How does a small protein grip a surface where oily side chains sit among charged ones? This site on a gammaproteobacterial imidazole glycerol-phosphate synthase mixes phenylalanines, acids, bases and exposed backbone, and covering a polar group means paying for the water it loses. Our binder is a helical miniprotein of 64 residues. Every structure and outcome here is predicted, and none is measured.

Target: MLRTRVIPALLIDGQGLVKTVKFKKPQYIGDASNSCRIYNQMEVDELMLFDIKASSNKKSIQFKMIEKIVSECFMPICYGGGVKSIDDFKTLFRIGVEKVSVSSLMFENKDVIQSAIKIFGSQSIVGVLDVKSSRFLKKKQIYIYNGKKKIQMPIEEAVELIKEIGFGELIVNSIDREGTWTGFDCELVRYFSERLDIPVVALGGAGSKEDIRHAVYEGHASAVALGSMAVFQSKGMGVLIKFPKLNEIKKILE

Starting binder: SNKERARKYGLFLLNRQREAKKQGAADAEFFKEVLKKRVEQALEEYGVSIDDPEFADIKEVFFD

The predicted pose of the binder on its target:
Amino acid sequence: MLRTRVIPALLIDGQGLVKTVKFKKPQYIGDASNSCRIYNQMEVDELMLFDIKASSNKKSIQFKMIEKIVSECFMPICYGGGVKSIDDFKTLFRIGVEKVSVSSLMFENKDVIQSAIKIFGSQSIVGVLDVKSSRFLKKKQIYIYNGKKKIQMPIEEAVELIKEIGFGELIVNSIDREGTWTGFDCELVRYFSERLDIPVVALGGAGSKEDIRHAVYEGHASAVALGSMAVFQSKGMGVLIKFPKLNEIKKILE
Amino acid sequence: SNKERARKYGLFLLNRQREAKKQGAADAEFFKEVLKKRVEQALEEYGVSIDDPEFADIKEVFFD
């Protein structure tokens, strides 16, 4: 079995890292650059950075801050938030970001993404689906702008859109579980991993190392992303930049 | 060790450049220059020479 990637997924707000619960009420974690330097020292496999203000279309991409972070980190970095044009992709790749992720752009201008794939290769371009259950019918619904706008496309149709666009990787995020420490939505992850030929990354809800095992064996995830577990000591406890060691992850997946 | 860290990241960059060439990426020279710069930065950070025999494959792609 190929080794499962376990990835810190960090939310940027201004110059800081924040952590949200269901995309709400951001809690300040620390300076973004300093925190990322710590992950570099920990030798994490990859790093995911999401700029929440750029993702919600409130602010533009912070190229200078991204460049500073990238200059201090020597692992693959995926950046998401506010990417709208080929020039945005090119600037991020020139800075040294290795993967660029998009969410709203998938629904607003897929042609830009398809062009980016032709220019930069599919493995450089990552799709993100943010999914939330409806209150009454428990239907899985796609959202953009950090859970603020519902997309009327059913998830079945989203599978076909993802194939058509040609992403090299898909991140599946459960808004309902994000920041809750209640585990990944493995059924949702499995839905996509069984229908797509690309790696699927589980995001949202990690609360224990056992949740990593569930995402892999129940969800068929190729990778898992950790938010709260990467920036807090434990549920309800203080801020601590941390990450599970490689040998601990290997033992869990045996 | 610092050499092992530099090697791990350098190998990722090497494989990325090989994949870009294989796919016929429209701006293959653009990627090569960006990735070469990242190799240089990693070698400097970790105090490793590109002339180290362990890095011969990386040297061949980015510096030859």
């Amino acid at each position: 079995m190929l080794r499962t990637r376990v990835i810190p997924a960090l939310l940027i707000d201004g110059q800081g890292l924040v952590k949200t619960v269901k995309f709400k009420k951001p809690q300040y974690i620390g300076d973004a650059s300093n925190s990322c330097r710590i992950y570099n020292q920990m030798e994490v496999d990859e790093l995911m950075l999401f700029d929440i203000k750029a993702s919600s279309n409130k602010k533009s991409i912070q190229f200078k801050m991204i460049e500073k972070i990238v200059s201090e980190c020597f692992m693959p970095i995926c950046y998401g938030g506010g990417v709208k044009s080929i020039d945005d992709f090119k600037t991020l790749f020139r800075i040294g970001v290795e993967k660029v992720s998009v969410s709203s752009l998938m629904f607003e201008n897929k042609d830009v993404i398809q062009s980016a794939i032709k220019i930069f290769g599919s493995q450089s371009i990552v799709g993100v689906l943010d999914v939330k259950s409806s209150r009454f019918l428990k239907k899985k619904q796609i959202y953009i702008y950090n859970g603020k706008k519902k997309i009327q496309m059913p998830i079945e149709e989203a599978v076909e859109l993802i194939k058509e666009i040609g992403f090299g990787e898909l991140i599946v995020n459960s808004i309902d579980r994000e920041g809750t420490w209640t585990g990944f939505d493995c059924e949702l992850v499995r839905y996509f991993s069984e229908r797509l030929d690309i790696p699927v990354v589980a995001l949202g809800g990690a609360g224990s190392k056992e949740d990593i095992r569930h995402a892999v064996y129940e969800g068929h995830a190729s990778a898992v992303a950790l938010g709260s577990m990467a920036v807090f000591q434990s549920k309800g406890m203080g801020v601590l930049i941390k990450f599970p060691k490689l040998n601990e992850i290997k033992k869990i997946l045996e | 060790s610092n050499k092992e860290r530099a090697r791990k990241y350098g190998l990722f960059l090497l494989n990325r450049q090989r994949e870009a060439k294989k796919q016929g990426a429209a701006d293959a020279e653009f990627f090569k220059e960006v990735l070469k710069k990242r190799v240089e930065q990693a070698l400097e950070e970790y105090g490793v020479s590109i002339d180290d025999p362990e890095f011969a494959d990386i040297k061949e792609v980015f510096f030859d």

Each mutant is compared with its parent, the best design so far. Mutations are always in the binder.

## Y9→V and E45→Y

Y9 rests on the target's F74 and M75 and hydrogen-bonds to its E98, while the binder's E45 also touches F74. After Y9→V and E45→Y, how well does this binder bind?

Prediction: Probably about as well as before, and the parent stays.

Both new residues touch F74. Position 9 loses M75 and E98, but the binder's K8 and R16 gain salt bridges to the target's E43 and E98, which may compensate.

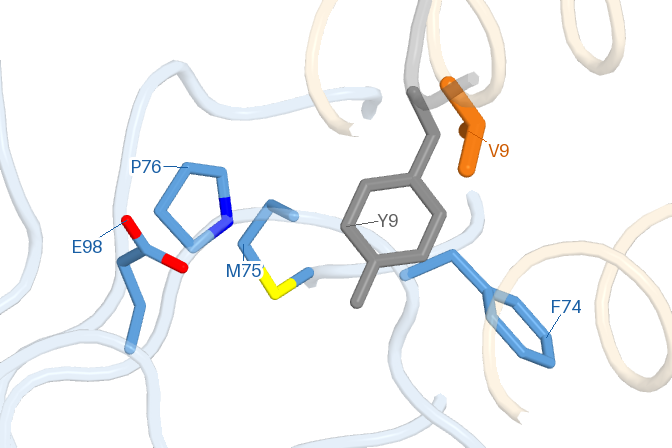
Y9→V, with the old side chain in gray, the new in orange, and target F74, M75, P76 and E98 in blue. These views use one predicted model apiece and draw its polar contacts as dashes; some don't hold up in repeat predictions, and the text doesn't count them.

## R5→I and Q41→L

R5 forms a salt bridge with the target's E43, and the binder's Q41 lies against target F74. Is the mutant with R5→I and Q41→L a downgrade?

Prediction: Yes, a downgrade.

L41 keeps F74, whereas I5 only grazes the target's N40 and Q41. The lost charge pair is a likely cause, though neither mutation is tested alone.

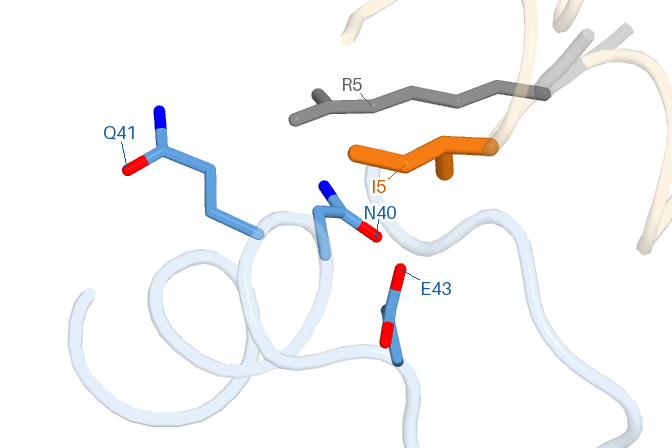
R5→I beside target N40, Q41 and E43.

## F12→P

F12, in the first helix, presses on the target's P76 and E98. Which way does affinity move with F12→P?

Prediction: Sharply downward.

The mutant cannot be placed reliably on the target. Proline removes the aromatic ring and lacks the backbone NH that a helix uses, so it probably damages both packing and fold.

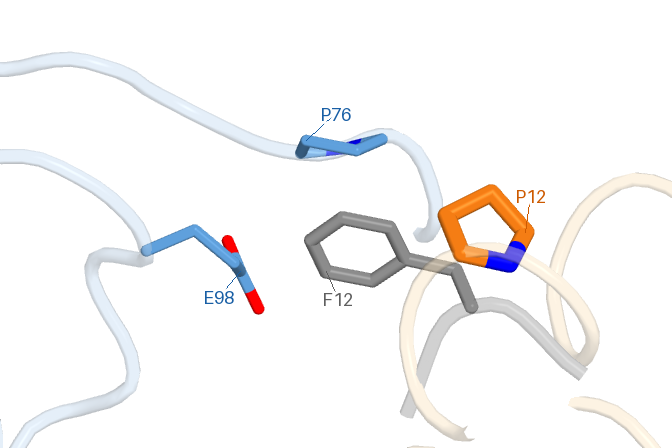
F12→P beside target P76 and E98.

## K8→N and F31→S

K8 pairs with the target's D45, near its like-charged R3. F31, in the second helix, touches target F120. Are K8→N and F31→S together a gain or a loss?

Prediction: Seemingly a loss.

Neither new residue holds a lasting contact, and the binder's F30 slips off target K90 and F93. The missing salt bridge, the smaller nonpolar surface or both could be responsible.

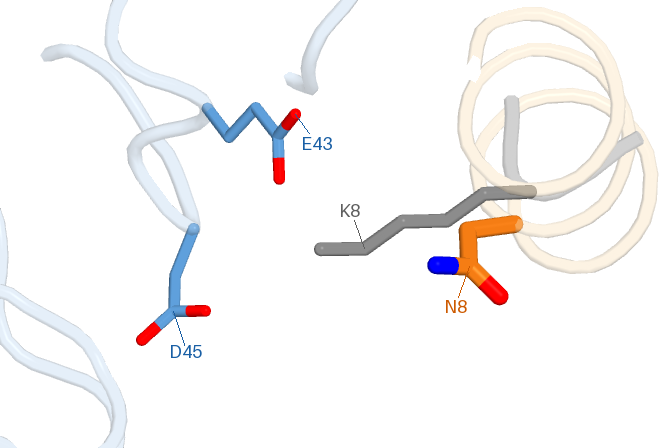
K8→N beside target E43 and D45.

## A42→G

A42, in the second helix, sets its methyl group against the target's F74. What does A42→G do to binding?

Prediction: Binding is expected to weaken.

Glycine hardly reaches F74. It also makes the backbone more flexible, so the cost may lie in helix stability as well as packing.

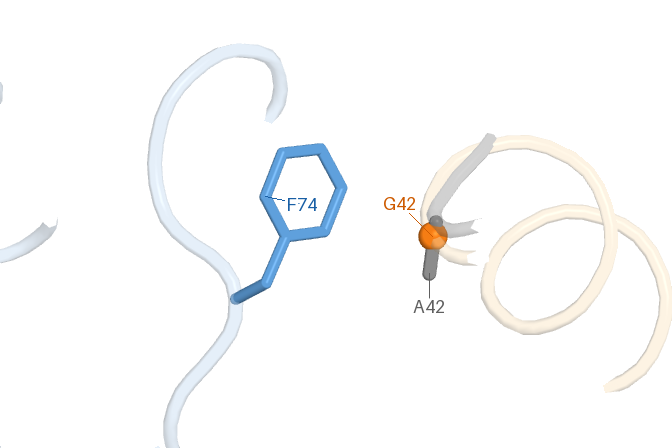
A42→G beside target F74.

## R16→M

R16, in the first helix, lies along the target's E98 and hydrogen-bonds to that residue's backbone and to target S124. Is the binder worse after R16→M?

Prediction: No, it is modelled to bind better, and this mutant becomes the parent.

M16 fits against E98 and S124 without those hydrogen bonds, while the binder's Y9 gains packing on target P76 and E98. Perhaps arginine's bulk and charge cost more here than its bonds repay.

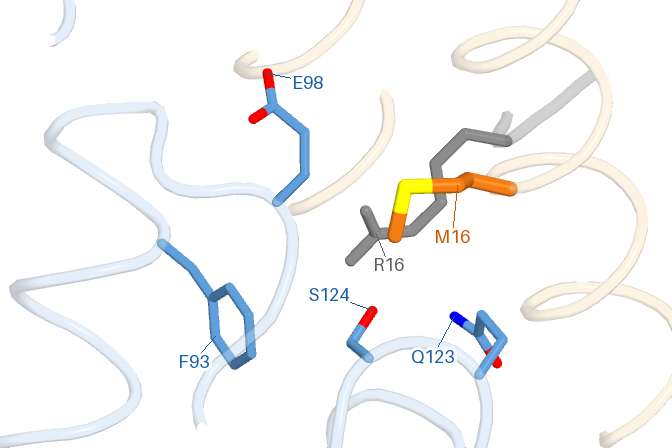
R16→M among target F93, E98, Q123 and S124.

## F12→M

In this parent, F12 spans the target's P76, E98 and K99. After F12→M, how well does the binder bind?

Prediction: Probably far less well than before.

M12 keeps only P76, and the binder's M16 loses target S124. Methionine suits a helix, so this result suggests that the broad, rigid ring itself matters.

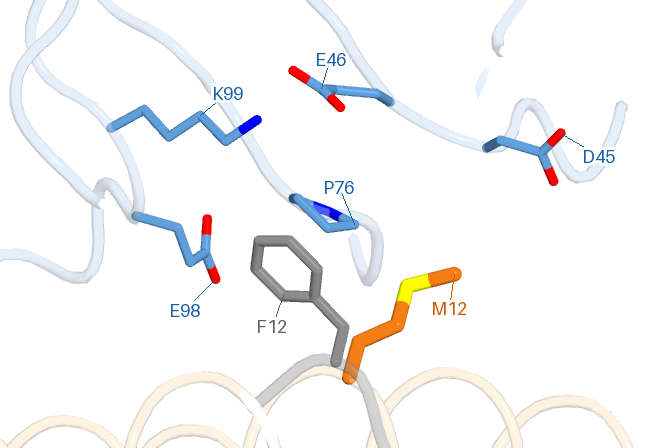
F12→M near target P76, E98 and K99.

## M16→N

M16 sits against the target's E98 and S124. Should we consider M16→N a downgrade?

Prediction: No, essentially a lateral move, and M16 is kept.

N16 hydrogen-bonds to target Q123 instead. Since a polar and a nonpolar residue fare alike, the earlier gain probably owes more to removing arginine than to adding an oily surface.

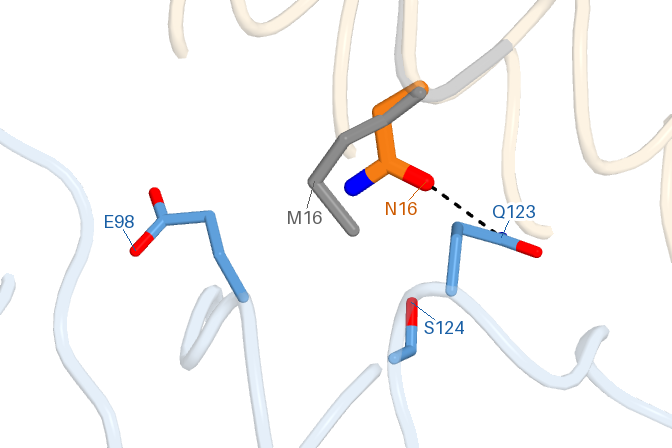
M16→N beside target E98, Q123 and S124.

## Q23→L

Q23, late in the first helix, touches the target's G121 and hydrogen-bonds to its S122 and Q123. Where does affinity go with Q23→L?

Prediction: It stays about where it is, and the parent is retained.

L23 turns to target K118, while the binder's E19 picks up G121 and the S122 backbone. This neighbour seems to cover for the lost glutamine.

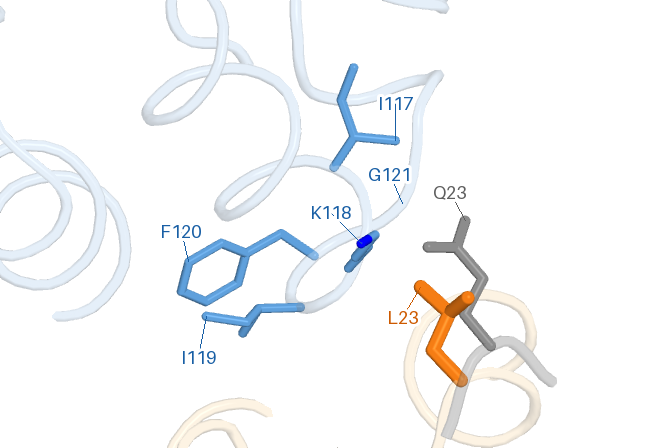
Q23→L near target K118 and G121, with the old binder laid onto the new pose.

## A25→R and Y46→L

A25, in the loop, touches the target's F120, and Y46, in the second helix, leans on its F74. Do A25→R and Y46→L amount to a gain or a loss?

Prediction: Seemingly a large loss.

R25 hydrogen-bonds to the backbone of target I119 and F120, but L46 leaves F74, and the binder's L13, M16 and Q23 lose packing. Arginine may displace the first helix, or leucine may be too short; the pair cannot tell us which.

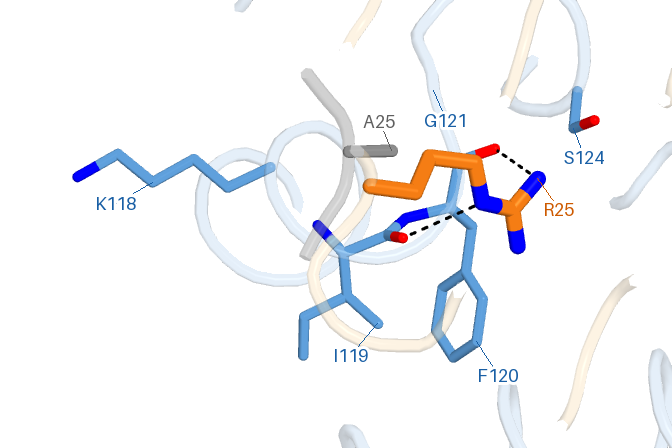
A25→R near target I119, F120 and G121.

## E19→R

E19, in the first helix, rests against the target's Q123. What consequence does E19→R have?

Prediction: Computed binding becomes weaker.

R19 keeps that contact and even adds a hydrogen bond to Q123, so the contacts do not explain the decline.

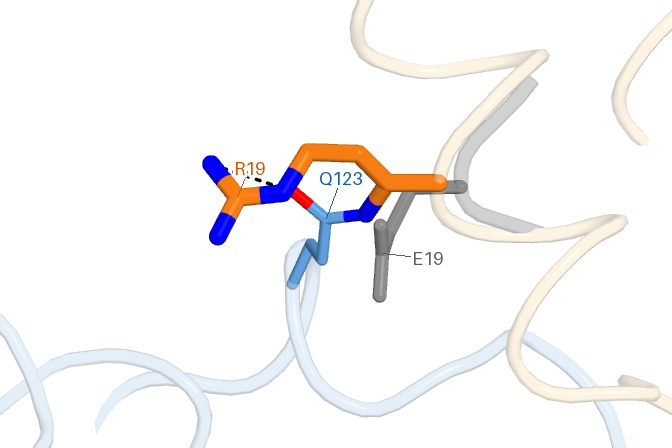
E19→R beside target Q123.

## F31→L

F31 now lies against the target's F93. Is the binder worse than its parent after F31→L?

Prediction: No, it is expected to bind better, and L31 is carried forward.

L31 reaches both F93 and F120 of the target, and the binder's F30 regains F93. A smaller side chain that is still hydrophobic may let these rings settle together.

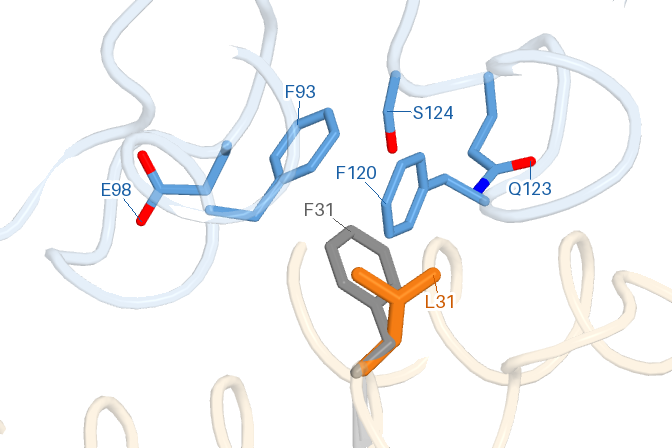
F31→L near target F93 and F120.

## G24→D and R38→Y

G24, in the loop, brushes the target's K118. R38, in the second helix, hydrogen-bonds to the backbone of target V70 and C73, touches V70 and G96, and pairs with E98. How well does the binder bind after G24→D and R38→Y?

Prediction: Probably far less well.

No dependable arrangement of the complex emerges. Tyrosine cannot reproduce arginine's charge and hydrogen bonding, and the loop may need glycine's flexibility, so either mutation could be at fault.

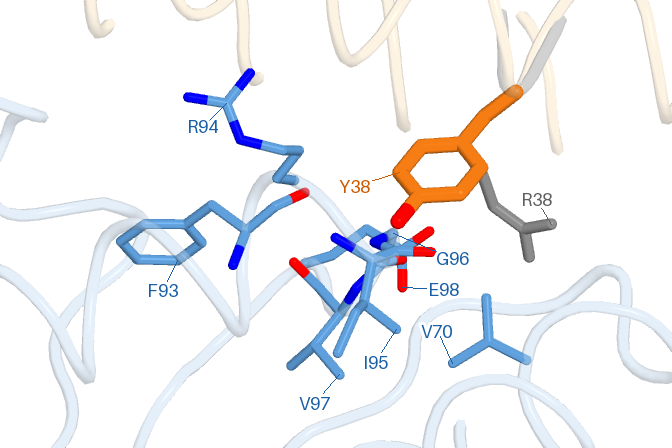
R38→Y near target V70, G96 and E98, with the mutant laid onto the earlier design's pose.

## R5→K

R5, early in the first helix, pairs with the target's E43 and hydrogen-bonds to its N40 backbone. Is R5→K a step down?

Prediction: No, a step sideways, so R5 stays.

K5 loses the backbone bond but keeps the packing and salt bridge with E43. Alongside the isoleucine mutant, this suggests that positive charge is the useful feature.

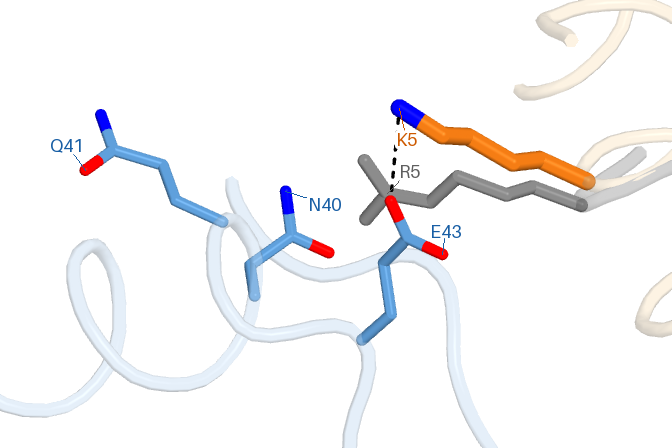
R5→K beside target N40, Q41 and E43.

## D27→R and F30→Y

D27, in the loop, pairs with the target's K90 and makes a backbone hydrogen bond with its I119. F30 nestles among target K90, F93, R94 and F120. Which way does affinity move with D27→R and F30→Y?

Prediction: Steeply downward.

R27 contacts target K118 and I119, but the salt bridge is gone, and Y30 only skims its site. Repulsion from K90 and a poorly accommodated hydroxyl are both plausible causes.

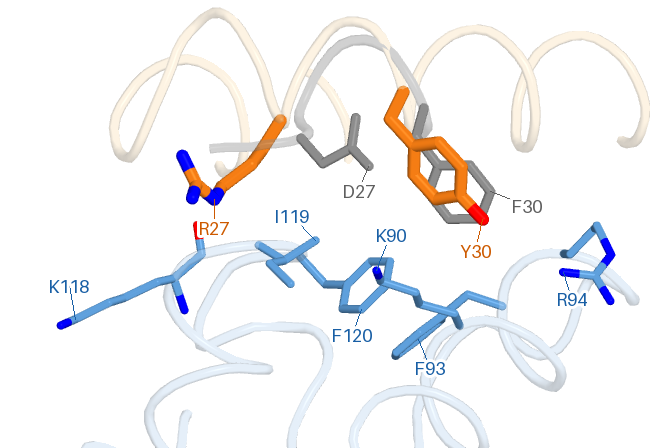
D27→R and F30→Y among target K90, F93, R94, K118, I119 and F120.

## F30→M

The parent's F30 lies against the target's F93 and F120 and its long K90 and R94 side chains. Is F30→M alone a gain or a loss?

Prediction: Seemingly a heavy loss.

M30 retains only R94 and F120, and the binder's V34 also loses F93. As at position 12, a flexible chain appears unable to replace a flat ring.

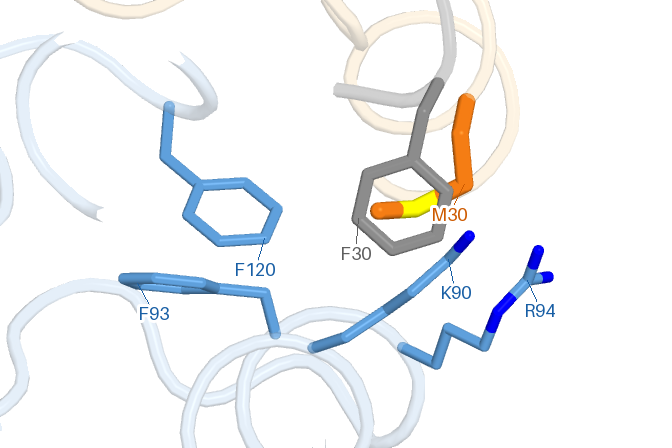
F30→M among target K90, F93, R94 and F120.

## A26→V and L35→Y

A26, in the loop, bonds backbone to backbone with the target's K118 and I119. L35, in the second helix, has no stable target contact. What do A26→V and L35→Y do to binding?

Prediction: Modelled binding becomes stronger, and both mutations are kept.

V26 preserves the backbone bonds and adds packing against I119, while the binder's D27 settles onto target I119 and F120. Y35 lightly brushes target E98 and S124. A snugger loop may explain the gain, but neither mutation can take sole credit.

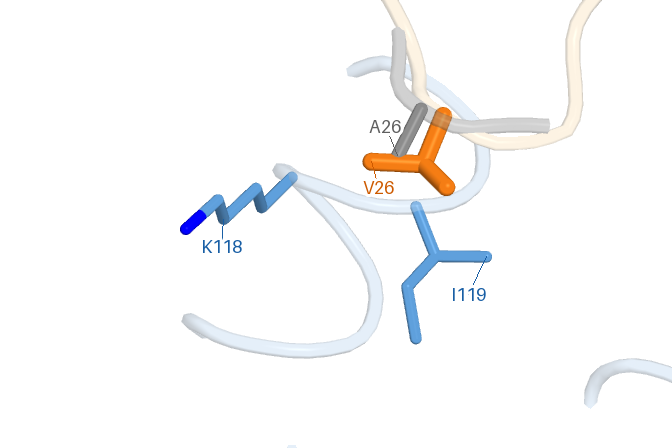
A26→V beside target K118 and I119.

## What this target wants

The best design carries R16→M, A26→V, F31→L and L35→Y. It is predicted to bind far better than the start, with a confidently modelled interface.

Final binder: SNKERARKYGLFLLNMQREAKKQGAVDAEFLKEVYKKRVEQALEEYGVSIDDPEFADIKEVFFD

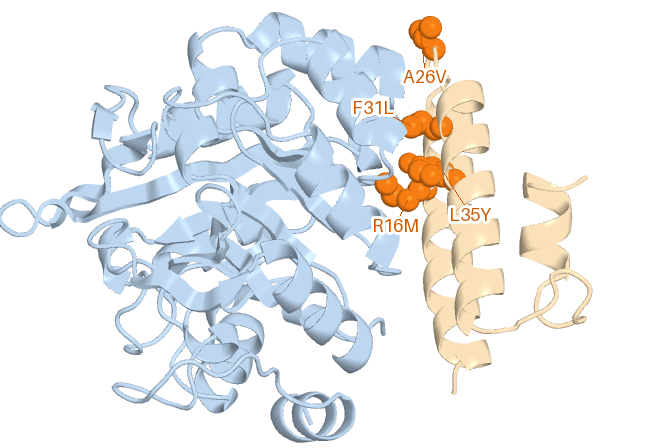
The final complex, with the target in pale blue, the binder in pale orange, and side chains that differ from the start as orange spheres.

The predictions favor phenylalanine at binder positions 12 and 30, the first over the target's P76, E98 and K99, the second among its K90, F93, R94 and F120. They prefer leucine to phenylalanine at binder position 31, an uncharged residue to arginine at 16, and alanine to glycine at 42, beside target F74.

Less certainly, because much of the evidence comes from paired mutations, they favor positive charges at binder positions 5 and 8 facing target E43 and D45, and aspartate at 27 facing target K90. The same caution applies to keeping the binder's R38 against the target backbone, Y46 on target F74, and V26 together with Y35. Binder positions 9 and 23 appear more tolerant.

The predictions argue against proline at binder position 12, methionine in place of either key ring, and arginine at 19. Here, an added hydrogen bond is no guarantee of improvement, and closely fitted packing appears to be the better guide.